Interviewer: The target is DNA-directed RNA polymerases I, II, and III subunit RPABC3, from Exobasidiomycetes.

Target sequence: MSASSPILYEVGLAIKNIDPDGKKFDRVSRIVLECPTDSSIKVLLDVAVDLYPLQIGRSINMKLTNSLDRGAGRMDEVSLAERNKDAWRLNGPSLADEADYVMHGKIYKYDETASTIVTAYGSFGGLLMALTAEADTLSRLTVGGNVFLLLK

Starting minibinder sequence: SVYLMAIVYLPKNGRLPAYRVDPPADPESDEIFWEAVLEDMEDTIEFLREQGDEELAELQLEKYKELQ

The predicted pose of the binder on its target:
């Protein structure tokens, strides 16, 4: 079916803390996210708060993808010119249609946190992510890799 | 202080917000982080143009030039 899935990583998370070091910016909060079923997974994420309501205990599905295209290549019937009218407001086949909040960014660093646990650092136009998980589950994330972050 | 512009898309609300953000103050902020930020801005400009969103692409390009 799909020779390559655009989804590089997906995890269900719950908000455990909001602005643990105090709020530094009026429109951005840093949130601590943890996976209820896997205590090795932790995410620190900067979020534009007036666009995505935050509440401790809120369940979030987070996806990291290398494309907003739901599946490989149906561009032969829809030109790039036609898609450009509403690139960020599309009502076509897009992974963004399933999300409440989308950011684009790049993975810029990996650190070893423990022997099999790594932390991947991403920047989405300056909004930061630190994703800690088992190294083999992050194998599709590469330094310099282009990613979309989708929250539902 | 240095200002960045994050692009946040709210598909279900039809909004096209671009957000000004300050990077965290970091006396050890390193060239790896800033190279990644600048490379992401280049990639974002290209992506927006490929999707045909010339308005957001130009806004991001203007910020990119300010950071050079």
């Amino acid at each position: 079916m799909s020779a390559s899935s655009p989804i590089l990583y997906e995890v269900g998370l719950a908000i455990k803390n909001i602005d643990p070091d105090g709020k530094k910016f009026d429109r951005v909060s840093r949130i601590v996210l943890e996976c209820p079923t896997d205590s090795s997974i932790k995410v620190l994420l900067d979020v534009a708060v007036d666009l995505y309501p935050l509440q401790i205990g809120r369940s979030i599905n987070m996806k990291l993808t290398n494309s907003l295209d739901r599946g490989a290549g149906r561009m032969d019937e829809v030109s790039l010119a036609e898609r450009n009218k509403d690139a960020w407001r599309l009502n076509g086949p897009s992974l963004a249609d399933e999300a409440d909040y989308v950011m684009h960014g790049k993975i810029y660093k990996y650190d070893e946190t423990a022997s099999t646990i790594v932390t991947a650092y991403g920047s989405f136009g300056g909004l930061l992510m630190a994703l800690t998980a088992e190294a083999d589950t992050l194998s599709r994330l590469t330094v310099g890799g282009n990613v979309f972050l989708l929250l539902k | 202080s240095v200002y960045l512009m994050a692009i946040v898309y709210l598909p279900k609300n039809g909004r096209l917000p671009a957000y000004r953000v300050d990077p965290p103050a970091d006396p050890e902020s390193d060239e790896i982080f800033w190279e990644a930020v600048l490379e992401d801005m280049e990639d974002t400009i290209e992506f927006l143009r490929e999707q045909g969103d010339e308005e957001l692409a130009e806004l991001q390009l203007e910020k990119y030039k300010e950071l050079q």

Designer: All structures and binding effects here are computed estimates that only experiments could confirm.

Interviewer: Good or bad for binding: D22->E/D40->Y in the binder?

Designer: Bad, by prediction. The binder's D22, on strand 2, lies against target F25, while its D40, on helix 1, touches target G105 and K106 and hydrogen-bonds to the G125 backbone. The variant has no reliable placement. Tyrosine may be too bulky at position 40, but either mutation could be responsible. The starting design remains the parent sequence.

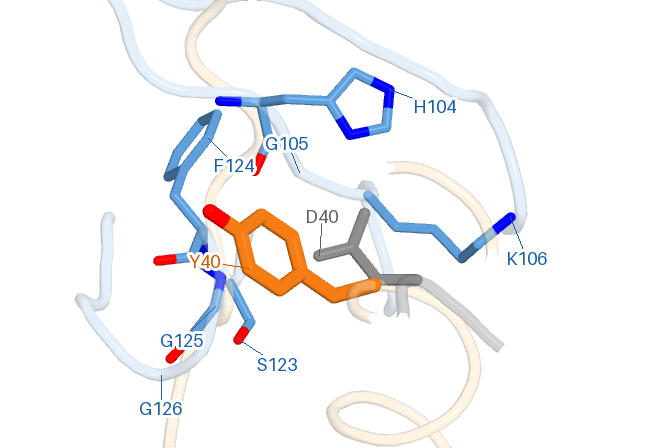
D40->Y laid onto the parent's pose, with the old side chain gray, the new one orange, and target residues including G105, K106 and G125 blue. These views use one predicted model apiece and draw its polar contacts as dashes; the text goes by what most predictions agree on, which may be fewer bonds.

Interviewer: Is the E39->S/L48->A variant a weaker or stronger partner for the target?

Designer: Weaker, the prediction suggests. On binder helix 1, E39 rests against target K106, while L48 has no consistent target contact. Serine may fall short of the lysine, or alanine may loosen the binder's fold, but the variant's pose is too uncertain to tell.

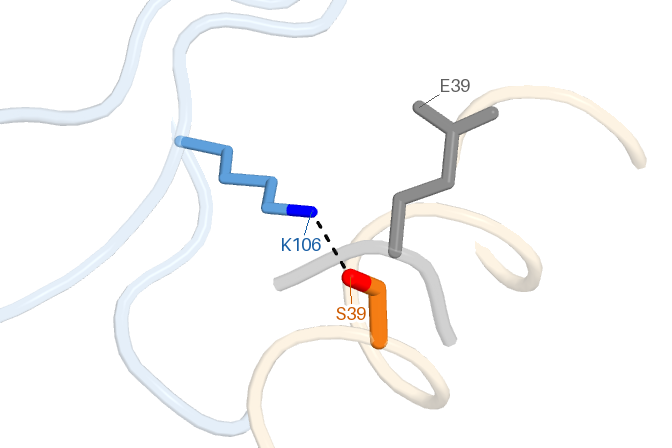
The binder's E39->S beside target K106.

Interviewer: Would Y3->V/Y9->F bind better or worse than the parent sequence?

Designer: Far better, as modelled, and it becomes the parent sequence. Both mutations sit on strand 1. Position 3 has no lasting target contact either way, and F9 keeps tyrosine's packing and backbone-to-backbone hydrogen bond with target V102. The pose shifts: binder L4, V21 and P23 gain target G126, A48 and L127, respectively, while binder Y19, V21 and D22 leave target R27, L127 and F25. Contacts at the mutated positions don't explain the gain, and neither mutation can take sole credit.

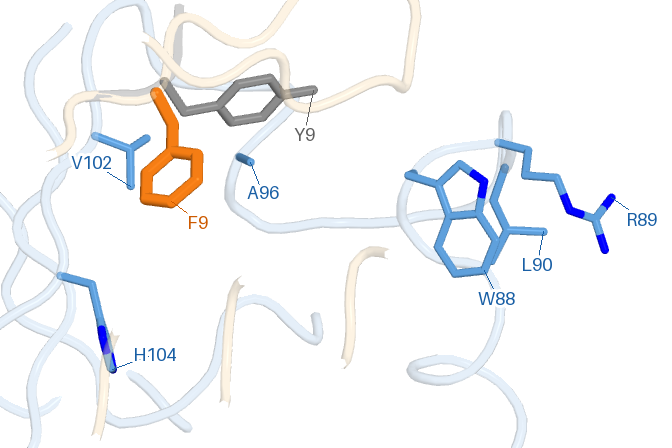
The binder's Y9->F near target W88, V102 and H104.

Interviewer: Is R15->E/D40->R something I'd regret ordering, binding-wise?

Designer: Probably; predicted binding gets much worse. The binder's loop residue R15 only grazes target L90, but its D40 hydrogen-bonds to target S123 and the G125 backbone. No dependable pose emerges with both charges reversed. A long, positive arginine may fit poorly where aspartate accepts those bonds.

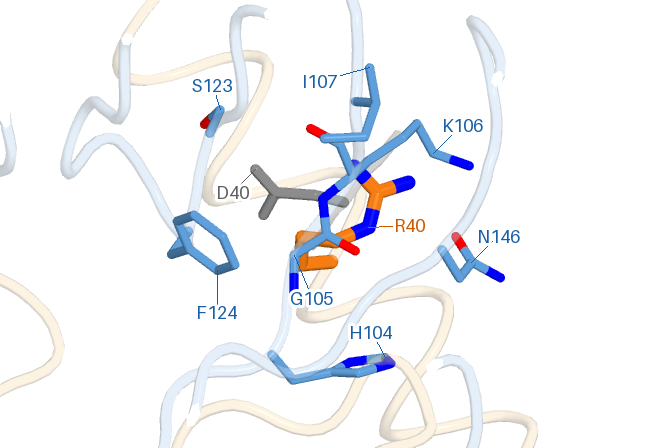
D40->R laid onto the parent's pose, near target G105, K106 and S123.

Interviewer: Describe the change in predicted affinity resulting from D43->E.

Designer: Predicted affinity falls sharply. D43, on binder helix 1, forms a salt bridge with target K106 and a hydrogen bond with target N146. Glutamate keeps the charge and adds just one methylene, yet the binder can no longer be placed with confidence. I infer that this site needs the carboxylate at aspartate's shorter reach.

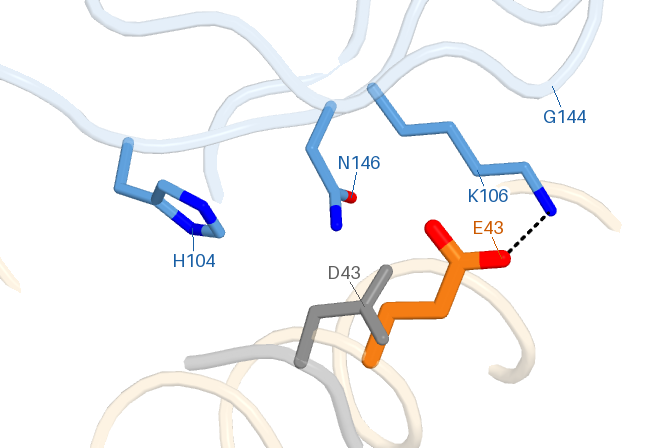
The binder's D43->E beside target K106 and N146.

Interviewer: Should L16->V/E50->Y be considered a gain-of-binding variant?

Designer: No, it is expected to lose a great deal of binding. The binder's loop residue L16 only brushes target L68 and A96, and its E50, on helix 1, has no regular target partner. The variant's position is unresolved, and those sparse contacts don't explain the loss.

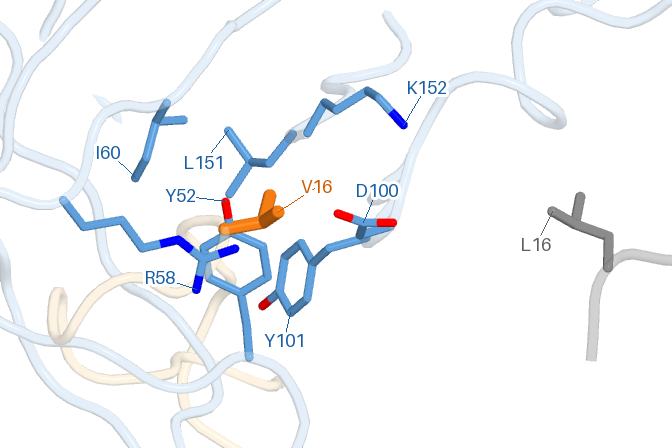
L16->V laid onto the parent's pose, near target Y52, D100 and Y101.

Interviewer: Is P11->S/Y19->I good or bad for binding?

Designer: Very bad, as computed, with no trustworthy pose. The binder's P11 nestles against target A96 and V102, while its Y19, on strand 2, skims target L51. Proline offers a nonpolar ring and stiffens its loop, so serine may sacrifice both packing and shape, though the isoleucine could also contribute.

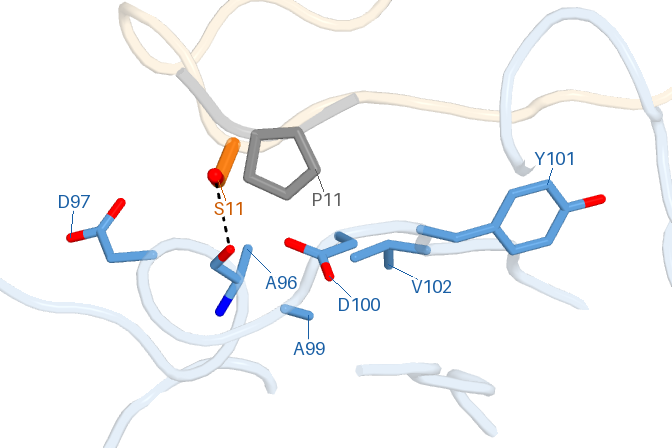
The binder's P11->S near target A96, A99 and V102.

Interviewer: Does P23->F make a weaker or stronger partner?

Designer: A much stronger one, by prediction, and it joins the parent sequence. Proline at this strand 2 position touches target L127. Phenylalanine keeps that contact and also reaches target V28 and G126, although binder L4 lets go of G126. This mutation alone produces the gain, probably because the larger ring covers more of a nonpolar patch.

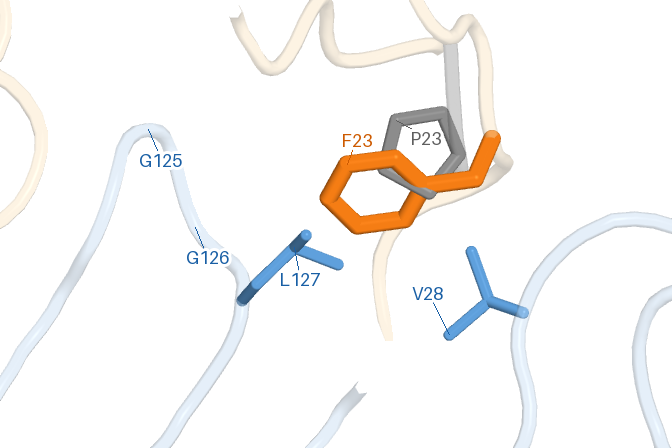
The binder's P23->F beside target V28, G126 and L127.

Interviewer: Would F33->L/Q60->L bind better or worse than that parent sequence?

Designer: Better, as modelled, so both mutations carry forward. On binder helix 1, F33 contacts target G126 and L128; leucine keeps L128 and trades G126 for Y108. Binder position 60, on helix 2, makes no persistent target contact before or after. Leucine may fit well between Y108 and L128, but an indirect benefit from L60 remains possible.

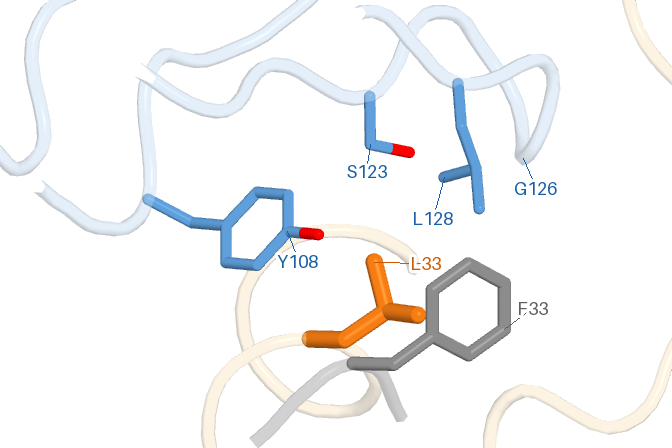
The binder's F33->L near target Y108, G126 and L128.

Interviewer: Would I regret ordering E39->D/D40->R?

Designer: Probably; computed binding is far worse. Binder D39 turns a packing contact with target K106 into a salt bridge. Binder R40 keeps a hydrogen bond to target H104 and adds others to N146 and the G105 backbone, but loses the one to G125. The pose shifts, and binder D43 loses its salt bridge with K106. The new bonds apparently cannot make up for the arrangement they replace.

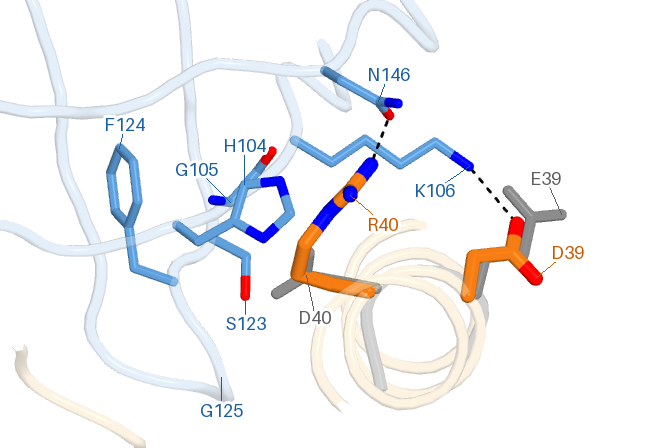
The binder's E39->D/D40->R among target H104, G105, K106 and N146.

Interviewer: What happens to predicted affinity with L10->Y/L33->I?

Designer: It falls. In the binder's loop, Y10 touches target L51 and Y101 just as leucine does, while I33 on helix 1 keeps target Y108 but misses L128. Binder V8 and D40 lose packing against target L51 and H104, respectively. New contacts with target R27 and R30 seem not to compensate.

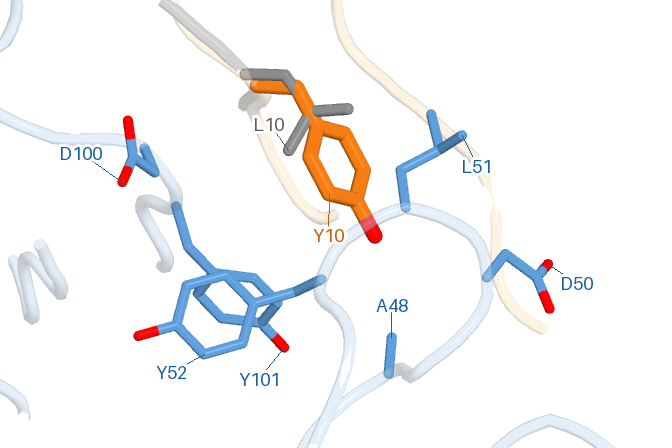
The binder's L10->Y beside target L51 and Y101.

Interviewer: Does G14->T/E39->D count as a gain-of-binding variant?

Designer: No, the predicted loss is large. Binder D39 still lies against target K106, but T14 gives up glycine's faint contact with target D97. In the binder's loop, L10 leaves target Y101 and P11 leaves target A96 and A99, although Y19 on strand 2 gains target L51. Glycine may permit a turn that threonine resists, but the shorter acid could matter too.

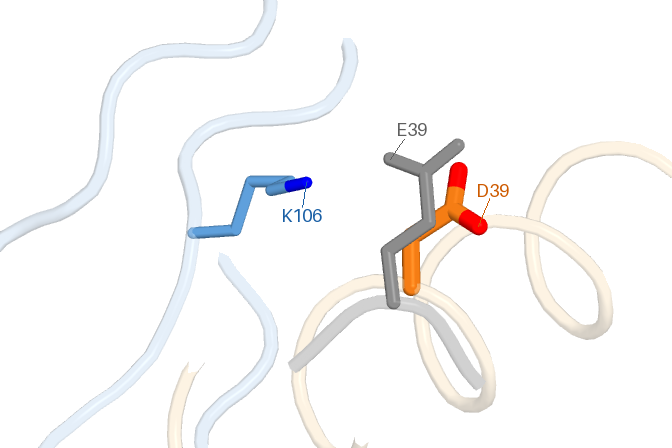
The binder's E39->D beside target K106.

Interviewer: Good or bad for binding: P24->D/F47->M?

Designer: Neither; modelled binding is about the same, so the parent sequence stays. Binder position 24, on strand 2, touches target F25 either way. On binder helix 1, M47 retains phenylalanine's contact with target F148 and adds H104, suggesting that a flexible hydrophobic chain can stand in for the ring.

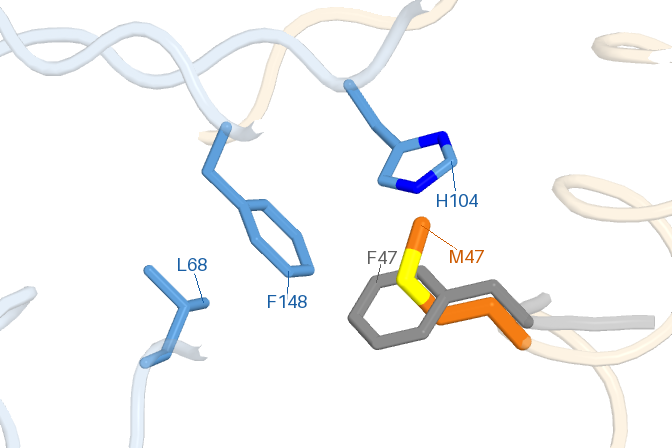
The binder's F47->M near target L68, H104 and F148.

Interviewer: Is F9->Y/D30->H a weaker or stronger partner?

Designer: Far weaker, by prediction, and its placement is uncertain. Binder F9 pairs with target V102, whereas the binder's loop residue D30 only lightly meets target Y108 and K109. Restoring the hydroxyl at position 9 may be costly beside a nonpolar valine, but its effect can't be separated from the histidine's.

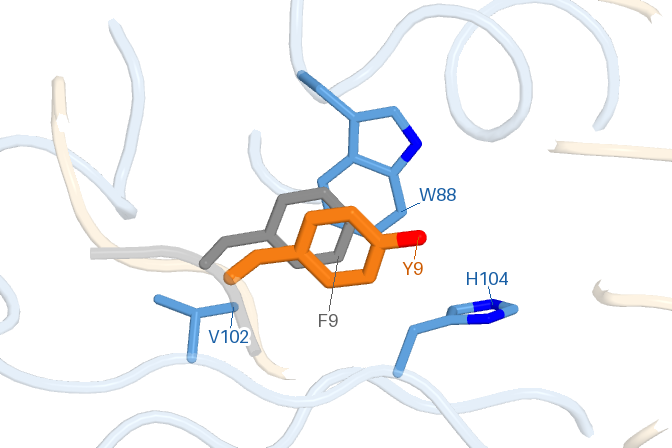
The binder's F9->Y near target W88, V102 and H104.

Interviewer: Would V21->E/I32->L bind better or worse than the parent sequence?

Designer: Far worse, as computed. Binder position 32, on helix 1, keeps its contact with target Y108, but the pose is different. The binder's V21 sits against target A48; glutamate instead hydrogen-bonds through the backbone to target R30 and lies close to the target's own D21. Exchanging a nonpolar contact for neighbouring negative charges plausibly hurts.

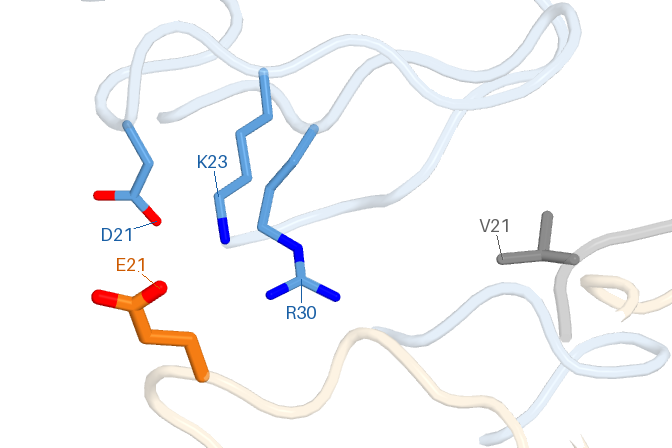
V21->E with the old binder laid onto the new pose, near target D21, K23 and R30.

Interviewer: Binding-wise, is F9->Y/L33->A an order I'd regret?

Designer: Probably; binding is expected to worsen. Binder Y9 preserves the packing and backbone bond with target V102, while A33 keeps target Y108 but loses L128. Binder D40 also loses packing against target H104, although binder E31 gains a salt bridge with target R30. Alanine may be too small, and the tyrosine may share the blame.

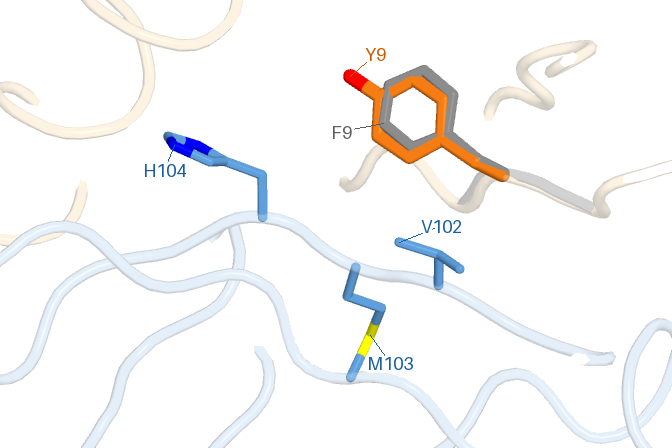
The binder's F9->Y beside target V102, M103 and H104.

Interviewer: How does predicted affinity respond to L33->I alone?

Designer: It drops. Isoleucine touches target Y108 and L128, as leucine does, but binder D40 loses its hydrogen bond and packing with target H104. D40 bonds to target S123 instead, and binder D43 gains packing against target N146. Branching closer to the backbone may nudge how helix 1 sits.

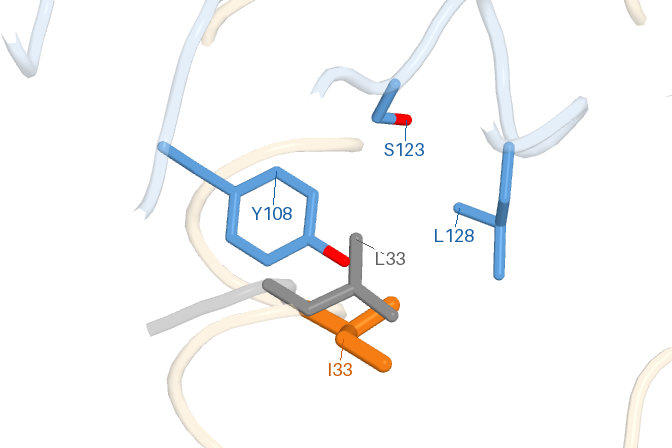
The binder's L33->I near target Y108, S123 and L128.

Interviewer: Should V21->F/F23->W be considered a gain-of-binding variant?

Designer: No, it is predicted to lose binding. Binder F21 leaves target A48 and takes over the V28, G126 and L127 patch, leaving binder W23 with only G126, through packing and a hydrogen bond to its backbone. The pose shifts, adding contacts with target W88 and R27 but separating binder E39 from target K106 and binder D40 from target H104. Two enlarged side chains may overcrowd this surface.

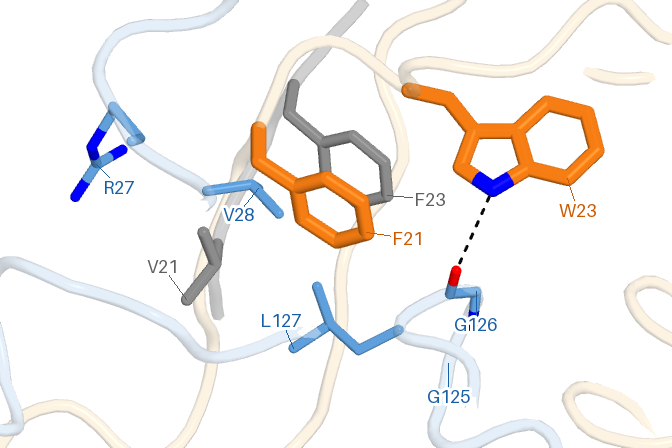
V21->F/F23->W with the old binder laid onto the new pose, near target V28, G126 and L127.

Interviewer: Which design comes out best overall?

Designer: The one carrying Y3->V/Y9->F/P23->F/F33->L/Q60->L. It is predicted to bind far better than the start, with a confidently modelled interface.

Final sequence: SVVLMAIVFLPKNGRLPAYRVDFPADPESDEILWEAVLEDMEDTIEFLREQGDEELAELLLEKYKELQ

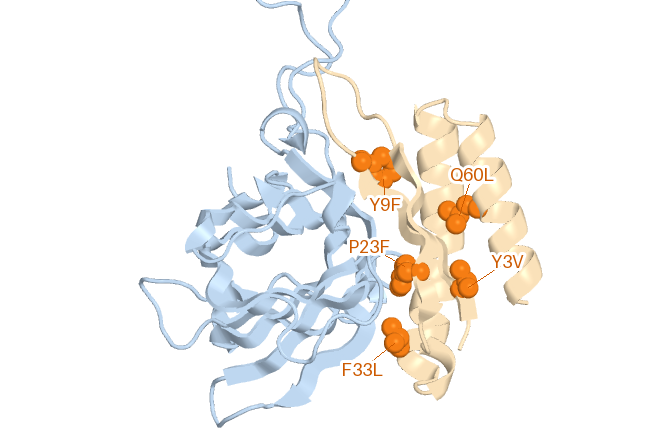
The whole final complex, with the target pale blue, the binder pale orange, and side chains that differ from the start as orange spheres.

Interviewer: What does this target want from a binder?

Designer: The predictions favor nonpolar side chains along the binder's strands and the loop between them. Binder A6 meets target G125 and L127, binder V8 and L10 cover target L51 and Y101, and binder F9 pairs its backbone with target V102, with P11 alongside. The clearest single gain is phenylalanine at binder position 23, over target V28, G126 and L127, next to a small hydrophobic V21.

On binder helix 1, they favor leucine at 33 against target Y108 and L128, a hydrophobic residue at 47 against target F148, and short acids in between: D40 for target H104 and the G125 backbone, and D43 for target K106 and N146.

They disfavor even the conservative D43->E and L33->I. With less certainty, because these come from paired mutations, they also argue against bulky residues at binder position 40, shortening E39, a negative charge at 21, enlarging 21 and 23 together, restoring Y9, and replacing the loop's P11 or G14.